The target was dTTP/UTP pyrophosphatase from the Terrabacteria group.

Target sequence: MLILASSSPRRQLLLKKVVEDFSIRVPDYDERSLHLPPESLALEESKMKAYAVFSLHPQDEVLACDTTVVLKGEVLGKPKSEEDAIAMLLRESGQWQTVLSGYTYLRKGKEISRTVATKVLFNPLSEEQIREYVATKKPLDKAGAYGIQDDYPLIASIQGSFDNVMGLPTEALIKHVKPFLRTK

Starting nanobody, numbered sequentially along the chain: QVQLQESGGGSVQAGGSLKLSCAASGRTVSSLAMGWFRQAPGQDREFVATIFIGDITKYADSVKGRFTISRDNAKNTGYLQMNSLKPEDTAVYYCAAADGEADVDPDGYDYWGQGTQVTVSS

Predicted starting complex, target first:
């Protein structure tokens, strides 16, 4: 049985595009413990989550993912407050950014760990538009203070994977992980 | 289809520099992750550097500070600037590209060049 090592409802929904059946385990892992550069952070976080679950389920298959938003070389985490979310979105307005997801697939004798990148261009957004969006509370639990699925016209263009921006690079998983799954 | 053609290899003395080029056709390099790998005789293919979509870069520890990966979207070409070359850098260097997949695992790359020889003499 494949285990998804995630608490993310979006990743659960997206993984159904890759496999029919899986179980969910929330990793016992402090996600804020790593201080790594943007090019490595998502990958290493995905490894730590996968190993945390795999250590308790060494006879199973485990998939973990971590997603970061990088703007001009800086990782944008989850906002600390509504004011932080507003400040973050003002910086993202009208700018290209990169969404990096690291994924790790583990089973006994097999490890696949890779990074998937997608470019995202924000629409120009007024401060009023940003404050209106933040008032919905939807951005407060999301890296970069936004969700592409939030039904707000934030994004002008995507170069790469929409699913990656949502938090799981399903296309890469179908191509590079699914062939090795023991689960049908 | 993406085709990749490396150039710029050759022989240099230790401490020298070379710049490798990877001309791409079929798709724009801005829509791809690009990487460089190398293979010495009798060894497995080794990760050297990658440039993700969005121009974030990652390097093998053995080349950090000496090598720089870049690309020029107008010329549809990737580059590897190699400075302070050492004899252990002697290898065939391969350019690779992927649809958003990038990192140290060569199996994550979809498209490969034919390779260019770099020889560093002491």
């Amino acid at each position: 049985m494949l285990i998804l090592a995630s608490s993310s409802p979006r990743r659960q929904l997206l993984l159904k595009k890759v496999v029919e059946d899986f179980s969910i385990r929330v990793p016992d892992y402090d996600e804020r413990s790593l201080h790594l550069p943007p090019e490595s952070l998502a990958l290493e976080e995905s490894k730590m989550k996968a190993y945390a679950v795999f250590s308790l389920h060494p006879q199973d298959e485990v998939l973990a993912c971590d997603t970061t938003v990088v703007l001009k070389g800086e990782v944008l985490g989850k906002p600390k407050s509504e004011e932080d979310a507003i400040a973050m979105l003002l910086r993202e307005s009208g700018q290209w950014q990169t969404v990096l997801s690291g994924y790790t697939y583990l089973r006994k004798g097999k490890e696949i760990s890779r990074t998937v990148a997608t470019k995202v261009l924000f629409n120009p957004l007024s401060e009023e538009q940003i404050r209106e969006y933040v008032a919905t509370k939807k951005p407060l639990d999301k890296a970069g203070a936004y969700g592409i699925q939030d039904d707000y016209p934030l994004i002008a263009s995507i170069q790469g994977s929409f699913d990656n921006v949502m938090g799981l690079p399903t296309e890469a998983l179908i191509k590079h992980v699914k062939p090795f799954l023991r689960t049908k | 289809q993406v085709q990749l053609q490396e150039s710029g290899g050759g022989s240099v003395q230790a401490g020298g520099s070379l710049k490798l080029s990877c001309a791409a056709s079929g798709r724009t390099v801005s829509s791809l992750a690009m990487g460089w790998f190398r293979q010495a005789p009798g060894q497995d293919r080794e990760f050297v550097a990658t440039i993700f979509i969005g121009d974030i870069t990652k390097y093998a520890d053995s080349v950090k500070g000496r090598f720089t990966i870049s690309r020029d979207n107008a010329k549809n070409t990737g580059y590897l600037q190699m400075n302070s070359l050492k004899p252990e850098d002697t290898a065939v260097y391969y350019c690779a590209a992927a649809d958003g997949e990038a990192d140290v695992d060569p199996d994550g790359y979809d498209y490969w060049g034919q390779g260019t020889q770099v020889t560093v003499s002491s």

All structures and binding outcomes here were predicted by computer, and none came from an experiment.

The first mutant, p.Gly108Pro in the binder's CDR3, was predicted to be tolerated, with no real gain or loss. Glycine had only grazed the target's Arg114 and His176. The proline ring rested against Arg114, and the binder's neighboring Asp107 formed a salt bridge with that arginine. These additions brought no net benefit, so the starting design remained the current lead.

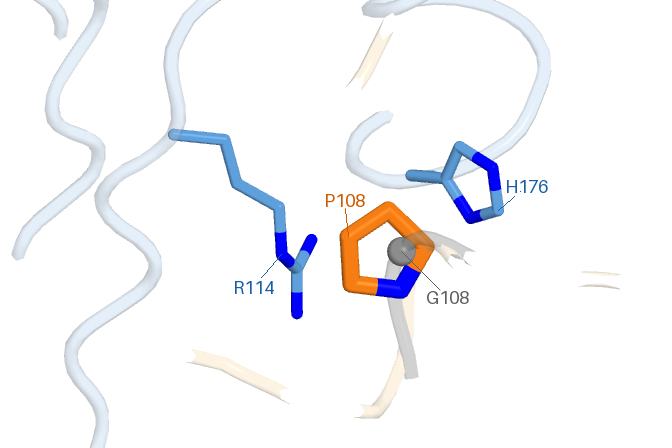
The p.Gly108Pro change beside target Arg114 and His176, with the old side chain in gray, the new one in orange and target residues in blue. Throughout, dashed lines are the polar contacts of just the one model drawn; a bond that most other predictions lack is treated as absent in the text.

In CDR2, p.Lys58His was predicted to be severely damaging. Lys58 had lain against Glu39 in a target loop, whereas the mutant could not be placed on the target with confidence. Histidine is shorter and mostly uncharged, so it may have been a poor substitute for a long, positive side chain beside a glutamate.

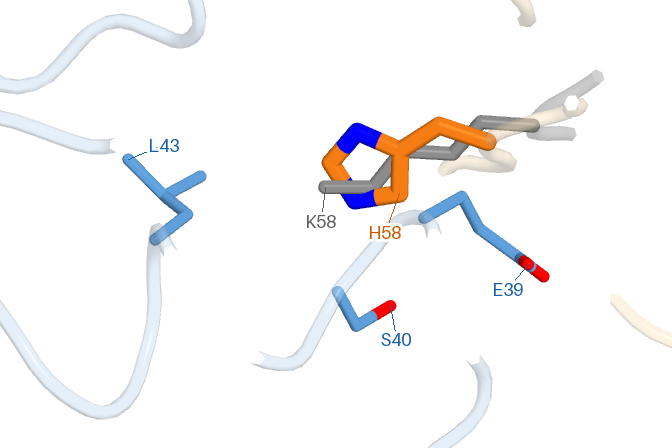
The p.Lys58His change with target Glu39, Ser40 and Leu43.

With p.Ile56Pro + p.Asp107Thr, the nanobody was expected to be a much weaker binder, and its pose became uncertain. Ile56 in CDR2 had nestled among the target's Glu39, Val70, Thr98 and Leu100, while Asp107 only brushed Arg114 and His176. Proline could have spoiled that largely hydrophobic fit or bent the loop, though the two changes were not separated.

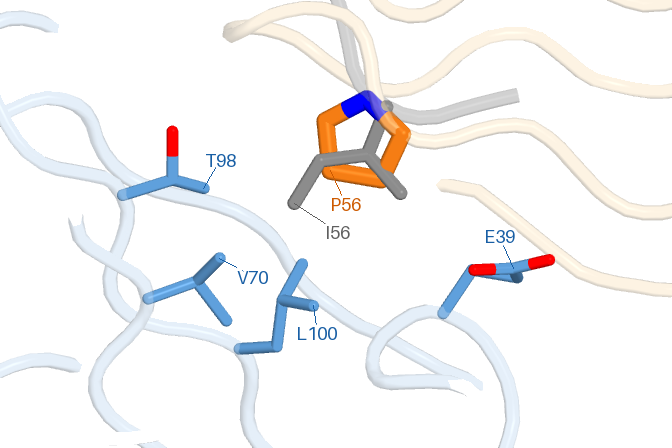
The p.Ile56Pro change with target Glu39, Val70, Thr98 and Leu100.

The pair p.Phe52Leu + p.Asp110Ser was predicted to be highly damaging. Phe52 in CDR2 had covered Thr115 and Ala117 on a target strand, and Asp110 in CDR3 had formed a salt bridge with Lys175 on a target helix. No reliable pose emerged. Losing the broad aromatic face, the negative charge or both could have been responsible.

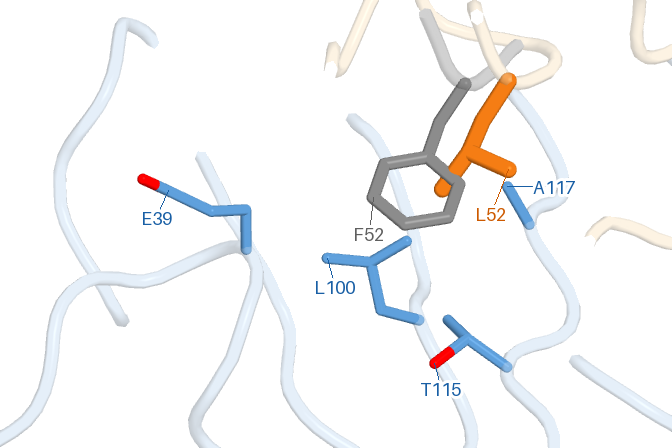
The p.Phe52Leu change with target Glu39, Leu100, Thr115 and Ala117.

The CDR3 change p.Ala102Gly was predicted to be advantageous, and this mutant became the current lead. Alanine and glycine made the same backbone-to-backbone hydrogen bond with the target's Thr115, so the contacts at this position did not explain the gain. Removing the methyl group may have let the loop settle more comfortably along the target strand.

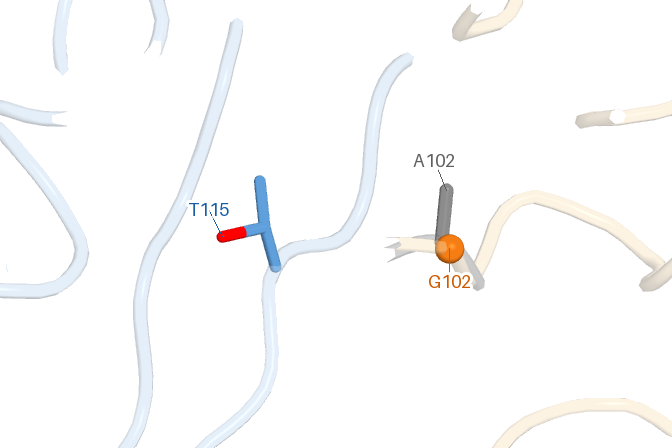
The p.Ala102Gly change with target Thr115.

Added to that lead, p.Asp107Glu was predicted to be tolerated, leaving binding about the same. Both acids made only glancing contact with the target's Arg114 and His176. The extra methylene kept the charge but found no new partner, and the change was not kept.

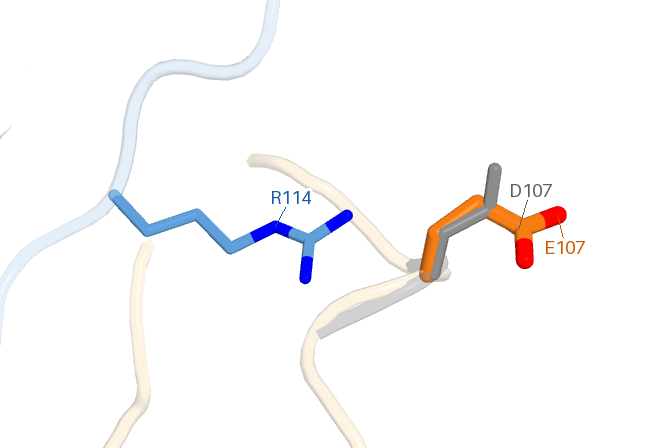
The p.Asp107Glu change with target Arg114.

The p.Gly108Glu mutant was expected to be a far weaker binder than the current lead. Gly108 had just skimmed the target's Arg114, and with glutamate there the complex could not be modelled confidently. Since proline had been tolerated earlier, glycine itself did not seem essential. A longer, negative side chain may have been unwelcome in a loop already rich in acids.

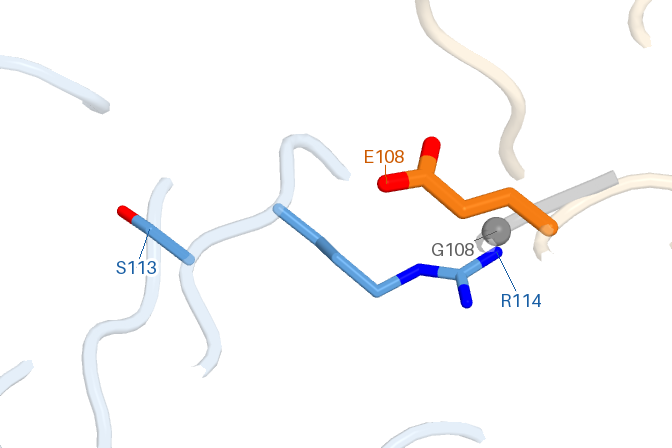
The p.Gly108Glu change with target Ser113 and Arg114.

Reversing a CDR3 charge with p.Glu101Lys was predicted to be very damaging. In the current lead, Glu101 hydrogen-bonded to the target's Tyr103 and His176 and also touched Val116 and Ala172, spanning strands and a helix. The mutant had no dependable pose. Lysine cannot accept hydrogen bonds as a carboxylate does, and its charge probably sat badly near the target's Arg114.

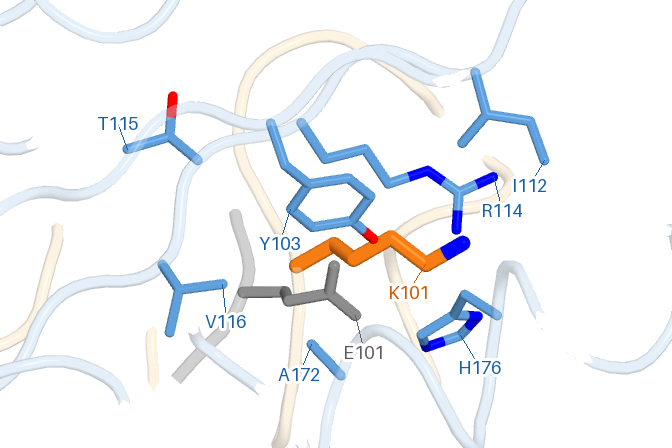
The p.Glu101Lys change, laid onto the earlier design's pose, with target Tyr103, Arg114, Val116, Ala172 and His176.

For p.Ile56His + p.Gly108Ala, the prediction was a much weaker binder, with no trustworthy placement on the target. Histidine put a polar ring where isoleucine had fitted against the target's Val70, Thr98 and Leu100, while alanine added a methyl at a position that scarcely met Arg114. The first seemed the likelier culprit, but neither was tried alone.

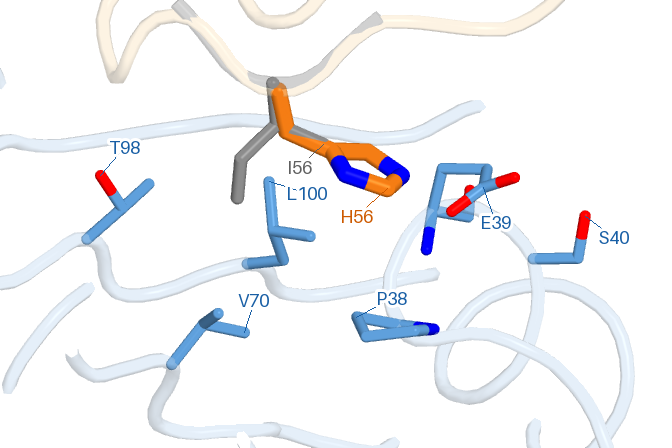
The p.Ile56His change, laid onto the earlier design's pose, with target Glu39, Val70, Thr98 and Leu100.

Replacing two glycines, p.Gly54Tyr + p.Gly100Glu, was predicted to be severely damaging. Gly54 in CDR2 had lightly touched the target's Thr98 and Lys119, and Gly100 in CDR3 had shared a backbone hydrogen bond with Ala117. The mutant's position was unresolved. Either larger side chain might have crowded the target or forced its own loop out of shape.

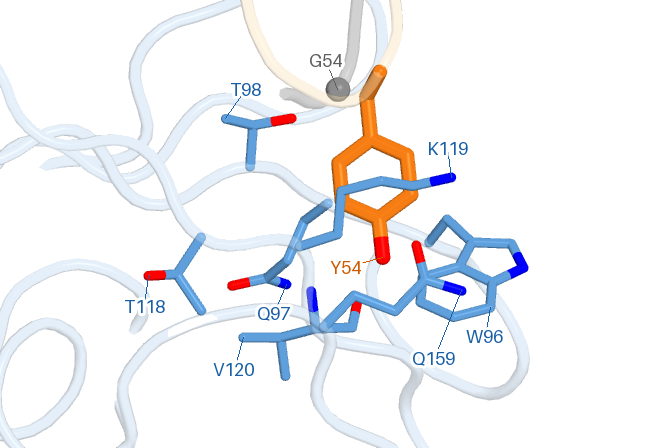
The p.Gly54Tyr change, laid onto the earlier design's pose, with target residues including Thr98, Lys119 and Gln159.

A far weaker binder was expected from p.Asp105Val in CDR3. Asp105 had formed a salt bridge with the target's Arg114, which a neutral, branched valine cannot do, and no convincing pose was found. Because this change stood alone, it suggested that the charge pairing mattered.

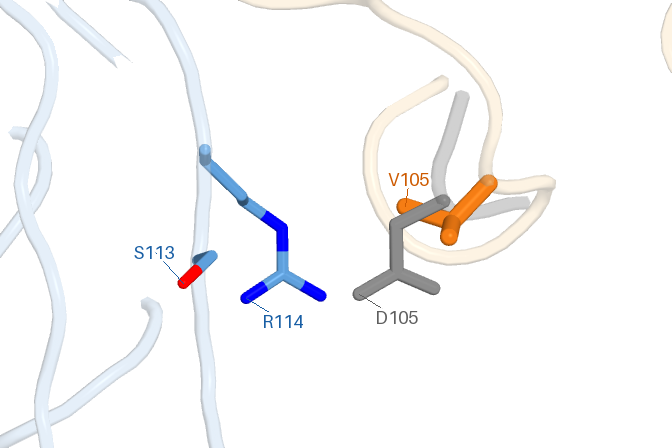
The p.Asp105Val change with target Ser113 and Arg114.

Removing a CDR2 side chain with p.Ile53Gly was predicted to be strongly damaging. Isoleucine had leaned on the target's Lys119, whose long hydrocarbon stem offers a nonpolar surface. Glycine made only faint contact with Thr98, Ala117 and Lys119. The loss of packing, perhaps along with a floppier loop, was a plausible cause.

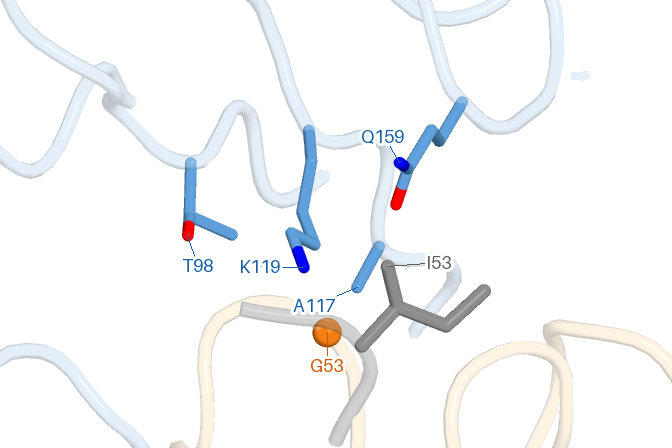
The p.Ile53Gly change with target Thr98, Ala117, Lys119 and Gln159.

The p.Asp105Trp mutant was expected to be a much weaker binder. Tryptophan lay against the target's Ser113 and Arg114 in place of aspartate's salt bridge. Elsewhere in the binder, Asp107 picked up a salt bridge with Arg114 and Asp103 gained a hydrogen bond to the backbone of Thr115, but Gly102 lost its own backbone bond to Thr115. As with valine, a hydrophobic side chain apparently could not stand in for the acid.

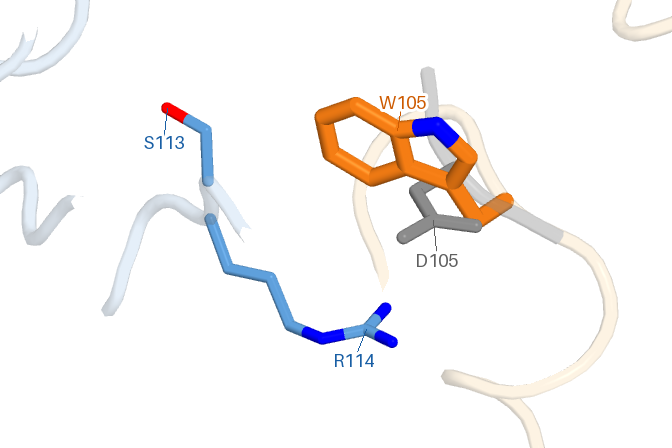
The p.Asp105Trp change with target Ser113 and Arg114.

Together, p.Ile53Glu + p.Ile56His were predicted to be highly damaging, leaving the binding mode in doubt. Both replaced nonpolar CDR2 side chains with polar ones, giving up Ile53's contact with the target's Lys119 and Ile56's fit around Val70 and Leu100. Glutamate might in principle have paired with Lys119, but no rescue was evident, and the harm could not be assigned to one change.

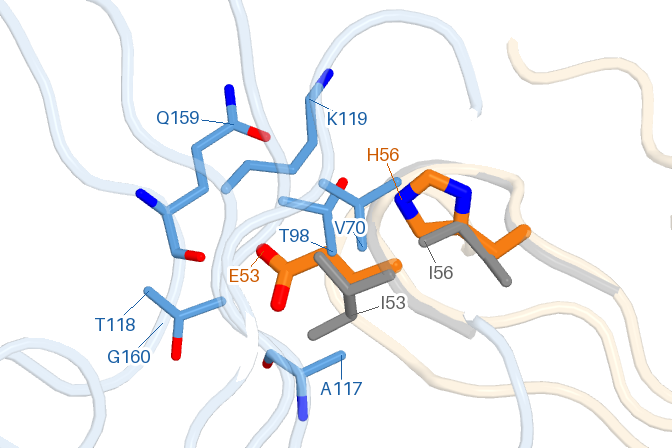
The p.Ile53Glu + p.Ile56His changes, laid onto the earlier design's pose, with target residues including Val70, Thr98, Ala117 and Lys119.

With p.Ala33Thr + p.Ala98Ser, the nanobody was expected to be a stronger binder, and it became the current lead, retaining Gly102. Neither alanine had touched the target consistently. Thr33 in CDR1 now grazed Ala117, while Ser98 in CDR3 still made no lasting contact. The clearer differences lay elsewhere: the binder's Phe52 reached Leu100, and its Glu101 lay against Arg114 and formed a salt bridge with it. The new side chains may have helped position the loops, although their separate contributions were unknown.

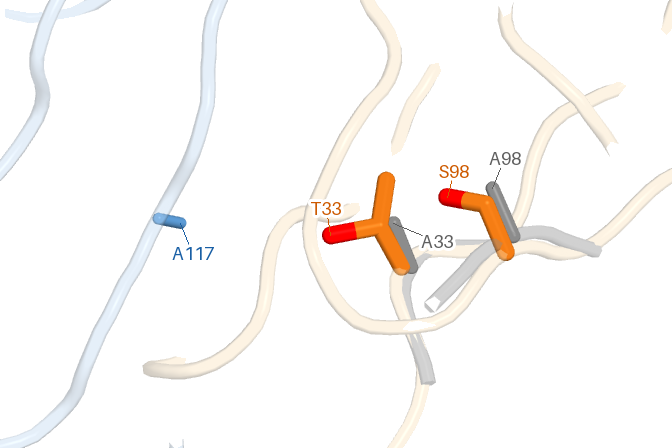
The p.Ala33Thr + p.Ala98Ser changes with target Ala117.

On this new background, p.Asp107Glu was again predicted to be tolerated, without improving on the current lead. Glutamate, like aspartate, stayed at the fringe of the target's Arg114 and His176, suggesting that the length of this acid mattered little. Asp107 was retained.

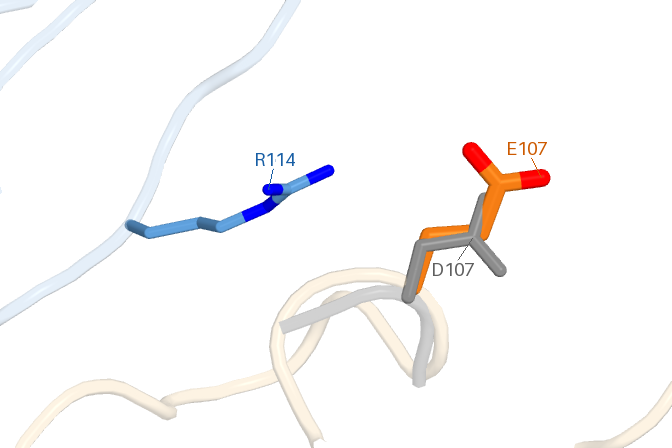
The p.Asp107Glu change with target Arg114.

The combination p.Ser31Arg + p.Asp103Glu was predicted to be damaging. Ser31 in CDR1 had no stable target contact, and arginine only brushed Gln159. In CDR3, Glu103 kept aspartate's hydrogen bond to Thr115 and also reached the target's Leu43 and Arg114. However, the binder's Phe52 lost its packing with Leu100, Glu101 with Ala172, and Asp105 with Arg114. One or both longer side chains may have nudged the binder out of its better fit, and the pair was dropped.

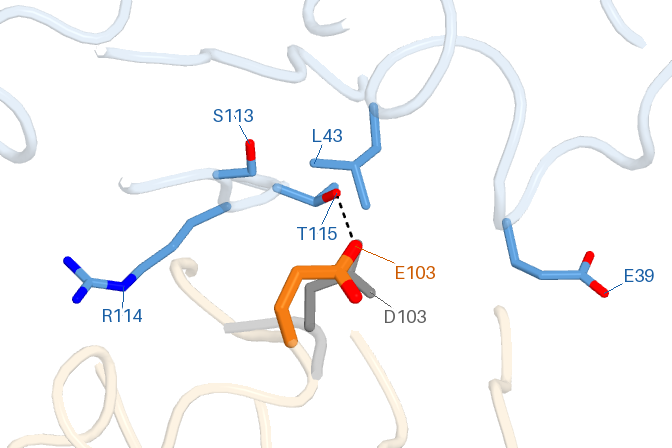
The p.Asp103Glu change with target Glu39, Leu43, Ser113, Arg114 and Thr115.

The best design overall carried p.Ala33Thr + p.Ala98Ser + p.Ala102Gly. It was expected to be a much stronger binder than the starting nanobody, and its interface was modelled with confidence.

Final sequence: QVQLQESGGGSVQAGGSLKLSCAASGRTVSSLTMGWFRQAPGQDREFVATIFIGDITKYADSVKGRFTISRDNAKNTGYLQMNSLKPEDTAVYYCAASDGEGDVDPDGYDYWGQGTQVTVSS

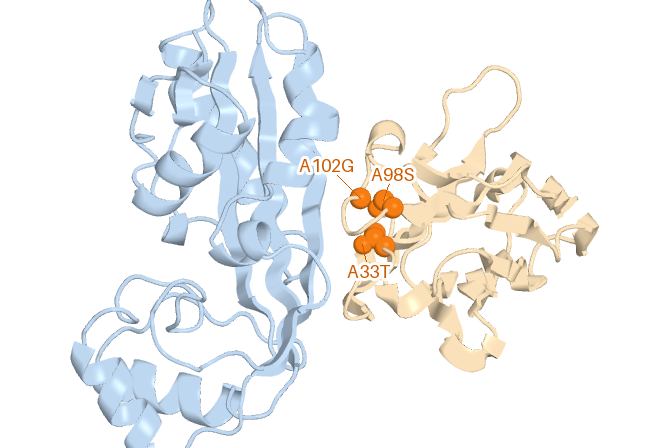
The final complex, with the target in pale blue, the binder in pale orange and the side chains that differ from the start as orange spheres.

Taken together, the predictions favored a binder whose CDR3 lay closely along the target strand from Arg114 to Ala117. Gly100 and Gly102 supplied backbone hydrogen bonds to Ala117 and Thr115, with glycine preferred over alanine at 102, and Asp103 added a hydrogen bond to Thr115. Around these, the predictions favored acids: Glu101 for the target's Tyr103, His176 and Arg114, and Asp105 for Arg114. Asp110 paired with Lys175, though its importance was never isolated.

In CDR2, the favored side chains were mostly hydrophobic: Phe52 over the target's Leu100, Thr115 and Ala117, Ile53 against Ala117 and Lys119, and Ile56 among Glu39, Val70, Thr98 and Leu100. The evidence for Phe52 and Ile56 came only from paired changes. Beside the target's Glu39, lysine was preferred to histidine at binder position 58. The small polar pair Thr33 and Ser98 was also favored, despite making little direct contact.

The predictions argued against reversing the charge at binder position 101, making 105 hydrophobic, stripping the side chain from 53 or placing glutamate at 108. Mutants that made the CDR2 isoleucines polar, or enlarged Gly54 and Gly100 together, also fared poorly. Extra contacts alone were no guarantee of progress, and the predicted gains came from small changes that preserved the existing backbone bonds, salt bridges and hydrophobic fit.